The binder, a nanobody, covered a patch of strands and loops, with the edge of one helix, on a PadR family transcriptional regulator from Thermotogaceae. Acidic side chains lay there among exposed nonpolar ones.

Target sequence: MRHCHGHGMGRGGHFLEALVLLLIAEEPAHGYEIAKKLSELGVGFEGVGPMGNLYRLLARLEAEGLVQSEWDVLGGGPARRMYRITEDGKQRLSFLADRLRFQKNLLEEFFKRYEQLFGQGRE

Starting nanobody: QLQLVESGGGLVQAGGSMRLSCAASRNIGSYIAGWHRQAPGKQRELVAKIWSSFGIYADSVKGRFTISRDNTKNTVYLQMNSLKVEDTAVYYCAATGSKSPKPYWGQGTQVTVSS

The two are predicted to dock like this:
Amino acid sequence: MRHCHGHGMGRGGHFLEALVLLLIAEEPAHGYEIAKKLSELGVGFEGVGPMGNLYRLLARLEAEGLVQSEWDVLGGGPARRMYRITEDGKQRLSFLADRLRFQKNLLEEFFKRYEQLFGQGRE
Amino acid sequence: QLQLVESGGGLVQAGGSMRLSCAASRNIGSYIAGWHRQAPGKQRELVAKIWSSFGIYADSVKGRFTISRDNTKNTVYLQMNSLKVEDTAVYYCAATGSKSPKPYWGQGTQVTVSS
Repeated sequence: MRHCHGHGMGRGGHFLEALVLLLIAEEPAHGYEIAKKLSELGVGFEGVGPMGNLYRLLARLEAEGLVQSEWDVLGGGPARRMYRITEDGKQRLSFLADRLRFQKNLLEEFFKRYEQLFGQGRE
Repeated sequence: QLQLVESGGGLVQAGGSMRLSCAASRNIGSYIAGWHRQAPGKQRELVAKIWSSFGIYADSVKGRFTISRDNTKNTVYLQMNSLKVEDTAVYYCAATGSKSPKPYWGQGTQVTVSS
């Protein structure tokens, strides 16, 4: 079975999607809260409008049934969309985590061989 | 048309416990539901909200209050423990769904905590 989530666009999109799903799985959150948490991790969106890129990702995740949103008007401030992860979203997150673990192991092997070839015994 | 009816309020001594109920006229399991309160002379404030099984609380009630729901009874609960005199207020149930940015409100139930 070909994994369509593993599409050949792995230059940060895979990791970003996984990280966003993880943050929402920890607790339901507004889009701006997700953006703030990403920024605190040193992860940002590139290109035009970082918030626009995040909201486009959230819209795609919702369209795929991986997250669900509702208007949150109970806080007394402006109405904002709150997002929560779905069961399908948790399954997708688990798959993405397995993919990331494989990539992590591959990178570790790469640097192990690189250090053996060019390393100098740096402490 | 969604109707919300609060019950369970009344008089309780400080340190005591009380459970509020909010009965919905139809299934609101997909809604964000919650409780607000308004003390005399103060603005209405959020106490707790629940979405699915995840509860979010105002700092002033964390550790003392628990929000929960029973979808088979279309009911949302607020368990209030270690009550303080400053918890005295009218408590309002509220709920909101994805198609309406305005919440539905109950009529309120009085909670009075005596020292």

Every verdict on binding came from a predicted score for the interface, and the structures too were computed rather than measured. Residues are numbered sequentially along each chain, without an antibody scheme.

At the start, binder Trp51 in CDR2 lay across the target's strands, while Ile32 in CDR1 sat against target Glu70, Asp72, Leu74 and Met82. Binder Lys49 formed a salt bridge with Asp72, and framework His36 hydrogen-bonded to the backbone of Leu74. Each variant was compared with the template, the best design up to that point.

Ile56Arg + Thr96Ser was superior to the start by the score and became the template. In CDR2, Ile56 had rested on target Met82, whereas arginine formed salt bridges with Glu27 and Glu33 and a hydrogen bond to the Pro28 backbone. In CDR3, Ser96 traded contact with target Leu74 for a hydrogen bond to the Trp71 backbone. Both made plausible polar pairings, and their contributions could not be separated.

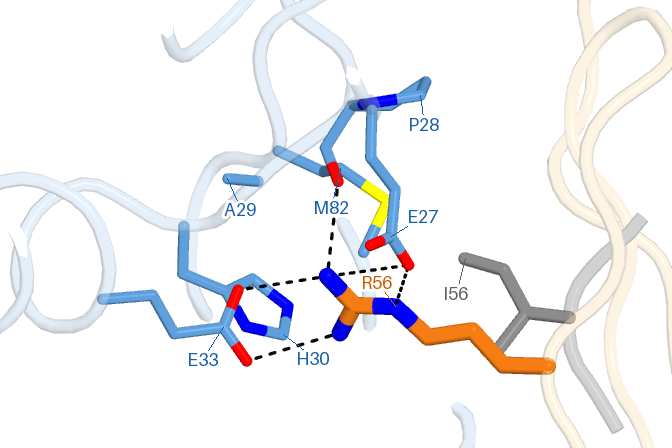
Ile56Arg beside target Glu27, Pro28, Glu33 and Met82, with the old side chain gray, the new one orange and target residues blue. Only one of the repeated predictions is pictured each time, with dashes for its possible hydrogen bonds; the description keeps to bonds found in a majority of the models.

Arg56Asp + Pro103Ile proved inferior by the score. Aspartate kept none of the arginine's contacts and put negative charge near the target's glutamates, the likely cause. In CDR3, Ile103 touched target Leu74 as well as Val73.

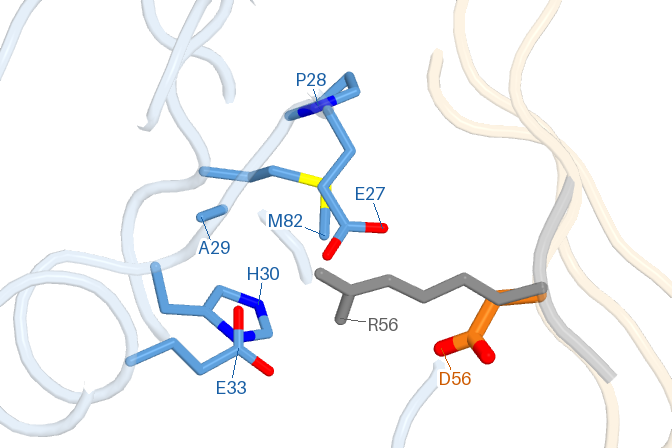
Arg56Asp with target Glu27, Pro28 and Glu33.

Gly97Ala + Ser98Asp, both in CDR3, scored as superior and was carried forward. Position 98 lost its backbone hydrogen bond to target Glu70, and neither new residue held a lasting contact. Binder Lys99 now met target Trp71 and binder Pro103 reached Leu74, although binder Phe54 left Glu27. The loop may have settled differently, since direct contacts did not explain the gain.

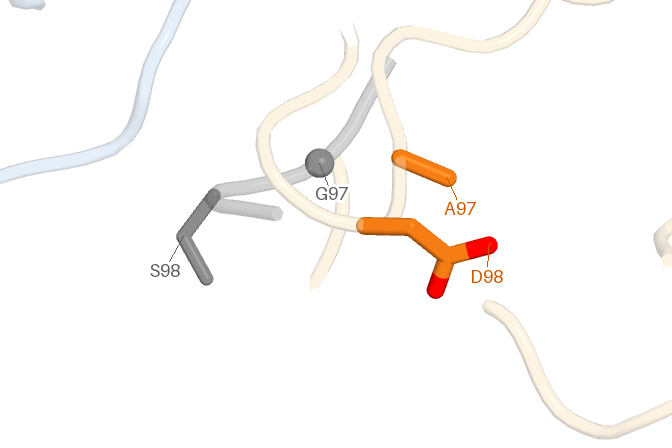
Gly97Ala + Ser98Asp, with the old binder laid onto the new pose and no target residue near enough to draw.

Ile32Glu + Ser52Ile was far inferior by the score, and the binder could not be placed reliably. Ile32 had lain among two acidic and two nonpolar target residues, where a carboxylate would probably be repelled and stripped of water. Ser52 in CDR2 had only grazed target Arg84, but its change may also have contributed.

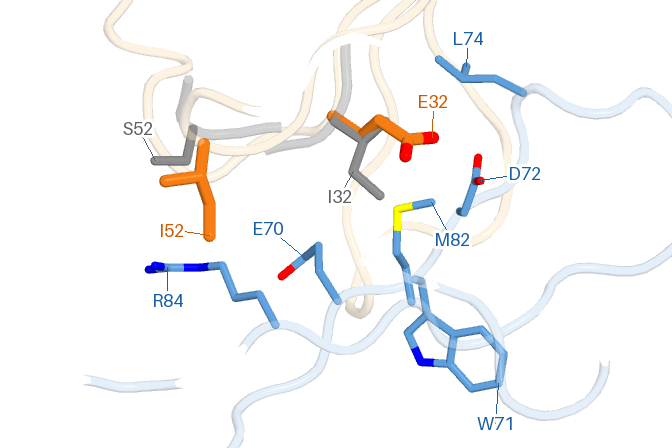
Ile32Glu + Ser52Ile laid onto the earlier pose, with target Glu70, Asp72, Leu74, Met82 and Arg84.

Phe54Trp alone gave a superior score and entered the template. Phenylalanine at this CDR2 position had touched only target Pro28, while tryptophan also covered Glu27 and Met82. The larger ring presumably buried more surface between loop and strand.

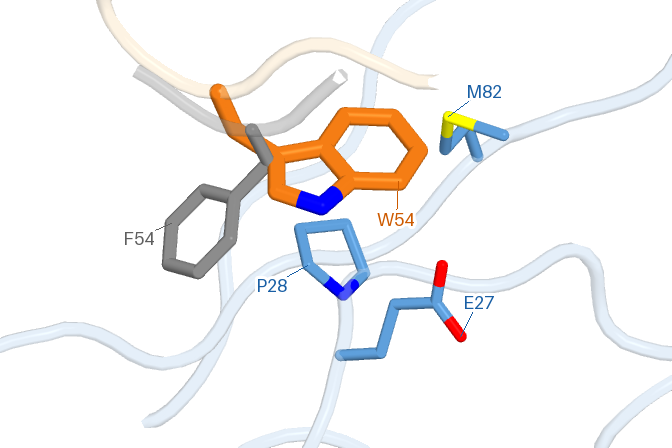
Phe54Trp with target Glu27, Pro28 and Met82.

By the score, Ser96Asp + Lys102Ala was far inferior. Ser96 had been hydrogen-bonded to the backbone of target Trp71 and Val73. Aspartate lost both bonds and brought its charge close to Glu70, a probable repulsion. Binder position 102 only brushed Val73 with either side chain.

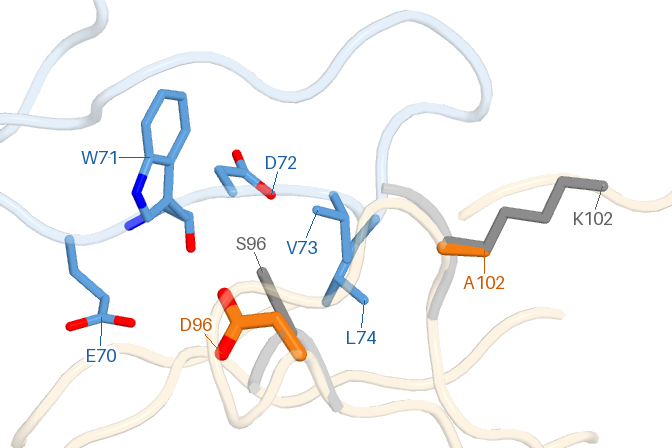
Ser96Asp + Lys102Ala along target Glu70 to Leu74.

Ser30Arg + Ala95Tyr scored about level with the template and was not kept. Position 30 in CDR1 stayed at the fringe of target Glu70, as did position 95 in CDR3 at Leu74. Binder Tyr31 gained contact with Glu70, but the larger side chains themselves apparently added little.

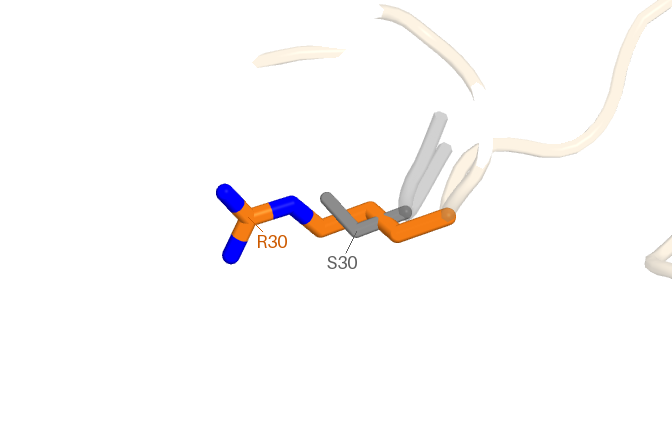
Ser30Arg, with no target residue near enough to draw.

Trp54Arg produced a far inferior score. Arginine still touched target Glu27 and Pro28 and added a hydrogen bond to the Glu26 backbone, but it lost Met82. Despite the acidic surroundings, this position seemed to need a broad ring more than a positive charge.

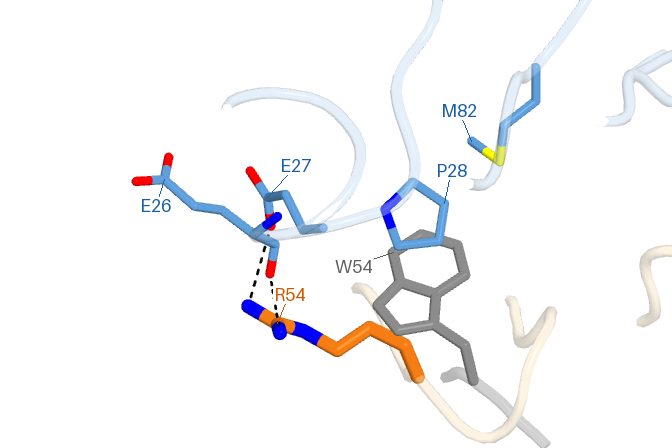
Trp54Arg with target Glu26, Glu27, Pro28 and Met82.

Trp51Tyr + Lys99Leu came out inferior by the score. The smaller ring no longer reached target Ser69 or Tyr83, whereas Leu99 preserved the contact with Trp71. Nearby, binder Trp54 lost Met82 and gained a hydrogen bond to Glu27, and binder Arg56 lost its Glu27 salt bridge. A disturbed fit across CDR2 was the likelier cause.

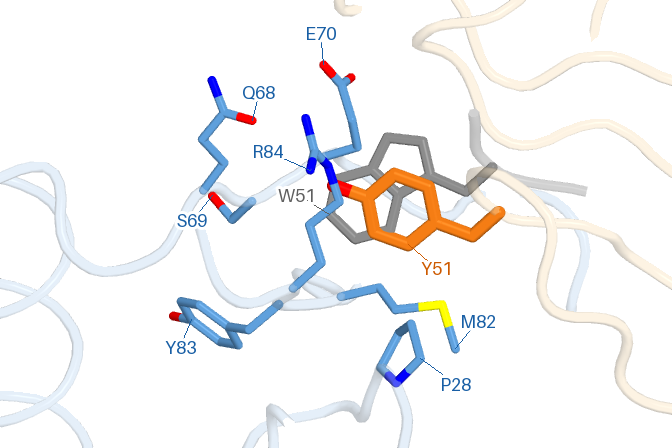
Trp51Tyr with target Ser69, Glu70, Met82, Tyr83 and Arg84.

Ser52Asp + Arg56Tyr left the score essentially unchanged, and the template stood. Tyr56 made none of the arginine's contacts, while Asp52 replaced a hydrogen bond to target Arg84 with a salt bridge. One charge pair may have offset the loss of others, although contacts around target Leu74 also shifted.

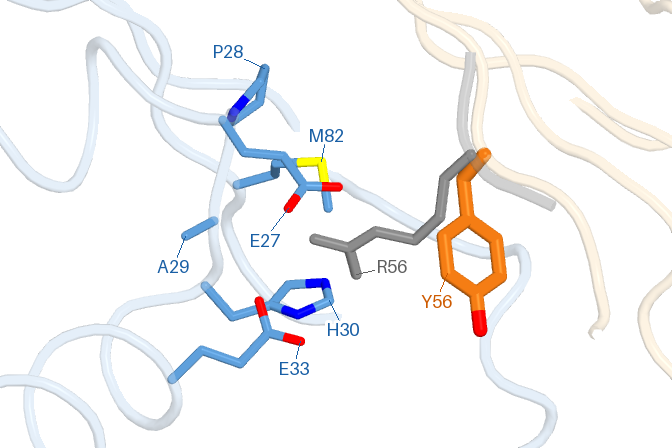
Arg56Tyr with target Glu27, Pro28 and Glu33.

With Trp51Phe + Arg56Pro, the design was far inferior by the score. Phenylalanine touched the same target residues as tryptophan. Proline rested on Met82 without the arginine's salt bridges or hydrogen bond, and binder Trp54 lost Met82. Those losses, perhaps with backbone strain from proline, could explain the drop, though a cost from the smaller ring remained possible.

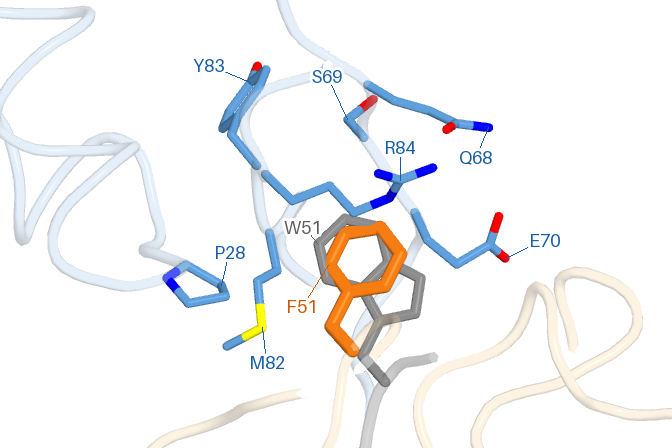
Trp51Phe with target Pro28, Glu70, Met82 and Arg84.

Arg56Ile + Pro101Tyr also scored as far inferior. Isoleucine lay against target Glu27, Pro28 and Met82 but could not pair with the acids. Tyr101 in CDR3 reached target Trp71, while binder Ser96 lost its hydrogen bonds and binder Trp54 lost Met82. The added packing apparently did not make up for polar bonds lost in both loops.

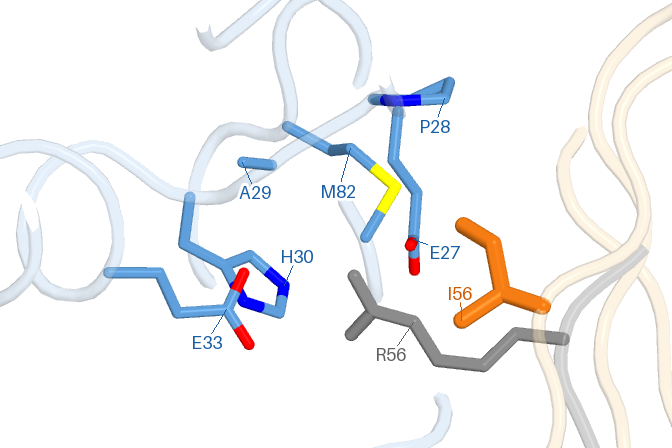
Arg56Ile with target Glu27, Pro28, Glu33 and Met82.

The score for Ile32Glu + Trp51His was far inferior, and no dependable arrangement of the complex emerged. Both original side chains had covered target Glu70 and Met82. An acid and a smaller polar ring probably dismantled the nonpolar centre of the interface, though neither change was tested alone.

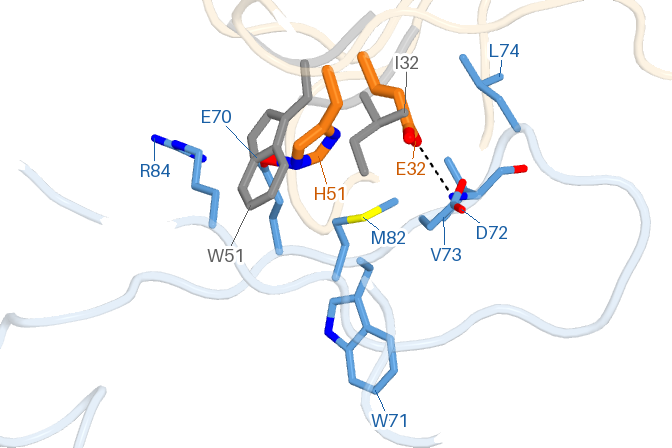
Ile32Glu + Trp51His with target Glu70, Asp72, Leu74, Met82 and Arg84.

Lys99Gly + Ser100Ile was comparable to the template by the score and was not adopted. Glycine replaced packing against target Trp71 with a hydrogen bond from its own backbone, possibly an even exchange. Binder position 100 remained at the margin of the interface.

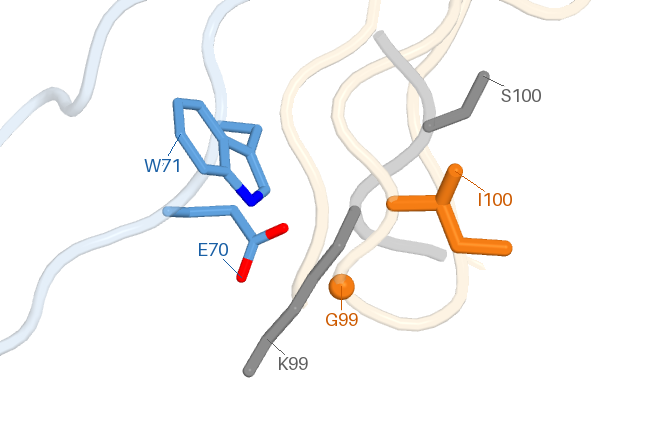
Lys99Gly + Ser100Ile near target Glu70 and Trp71, with the old binder laid onto the new pose.

Ile32Met + Lys99Ile ranked as far inferior by the score. Methionine kept target Asp72 and Met82 but lost Glu70 and Leu74. Ile99 left target Trp71, and binder Ser96 lost its hydrogen bonds. A poorer shape at position 32, a displaced CDR3, or both may have been responsible.

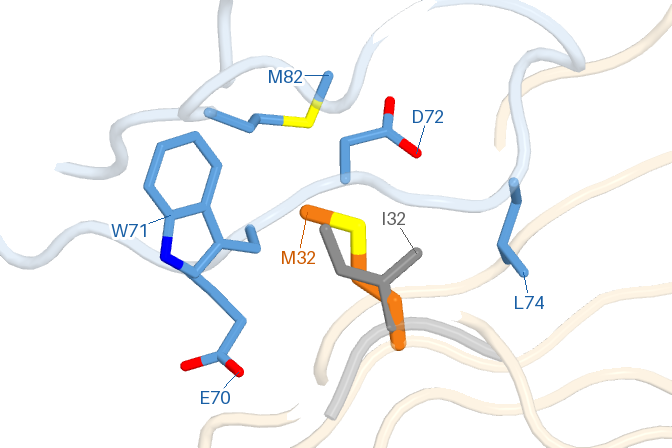
Ile32Met with target Glu70, Asp72, Leu74 and Met82.

Ser52Val + Ser96Asp likewise had a far inferior score. Valine could not hydrogen-bond to target Arg84, and Asp96 again gave up its bonds to the target backbone and approached Glu70. Binder Trp54 and Arg56 also lost their hold on Glu27. The repeated pattern pointed to aspartate being unsuitable at position 96, without isolating it.

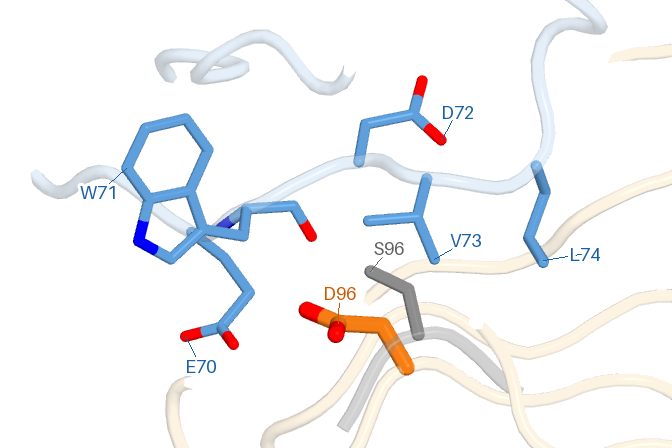
Ser96Asp along target Glu70 to Leu74.

The best design overall carried Phe54Trp + Ile56Arg + Thr96Ser + Gly97Ala + Ser98Asp. It was far superior to the start by the score, and its interface was predicted with moderate confidence.

Final nanobody: QLQLVESGGGLVQAGGSMRLSCAASRNIGSYIAGWHRQAPGKQRELVAKIWSSWGRYADSVKGRFTISRDNTKNTVYLQMNSLKVEDTAVYYCAASADKSPKPYWGQGTQVTVSS

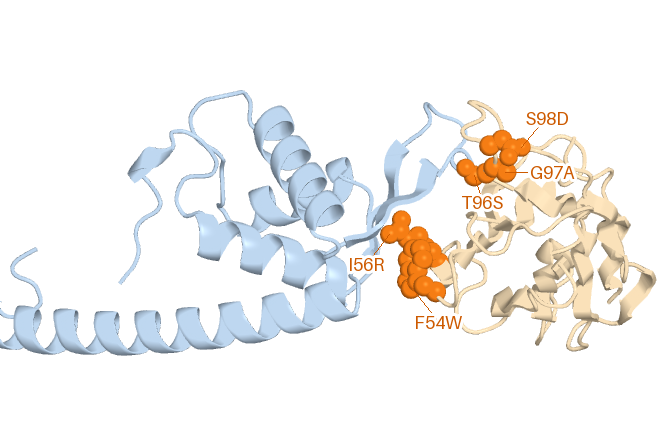
The final complex, with the target pale blue, the binder pale orange and side chains that differ from the start as orange spheres.

The predictions favored a binder with a nonpolar centre around target Met82: branched Ile32 and the broad rings of Trp51 and Trp54, of which only Trp54 was tested by single changes. Around this centre they favored Arg56 facing target Glu27 and Glu33, and small, neutral Ser96 bonded to the target backbone. Binder position 52 suited a polar partner for Arg84, and the only variant to lose Arg56 without penalty had aspartate there. Binder His36 and Lys49 held target Leu74 and Asp72 but were never varied, while positions 30, 95 and 100 tolerated the changes tried. The predictions argued against acids at binder positions 32, 56 and 96, arginine at 54, smaller rings at 51, and CDR3 changes that pulled Ser96 away from the target backbone.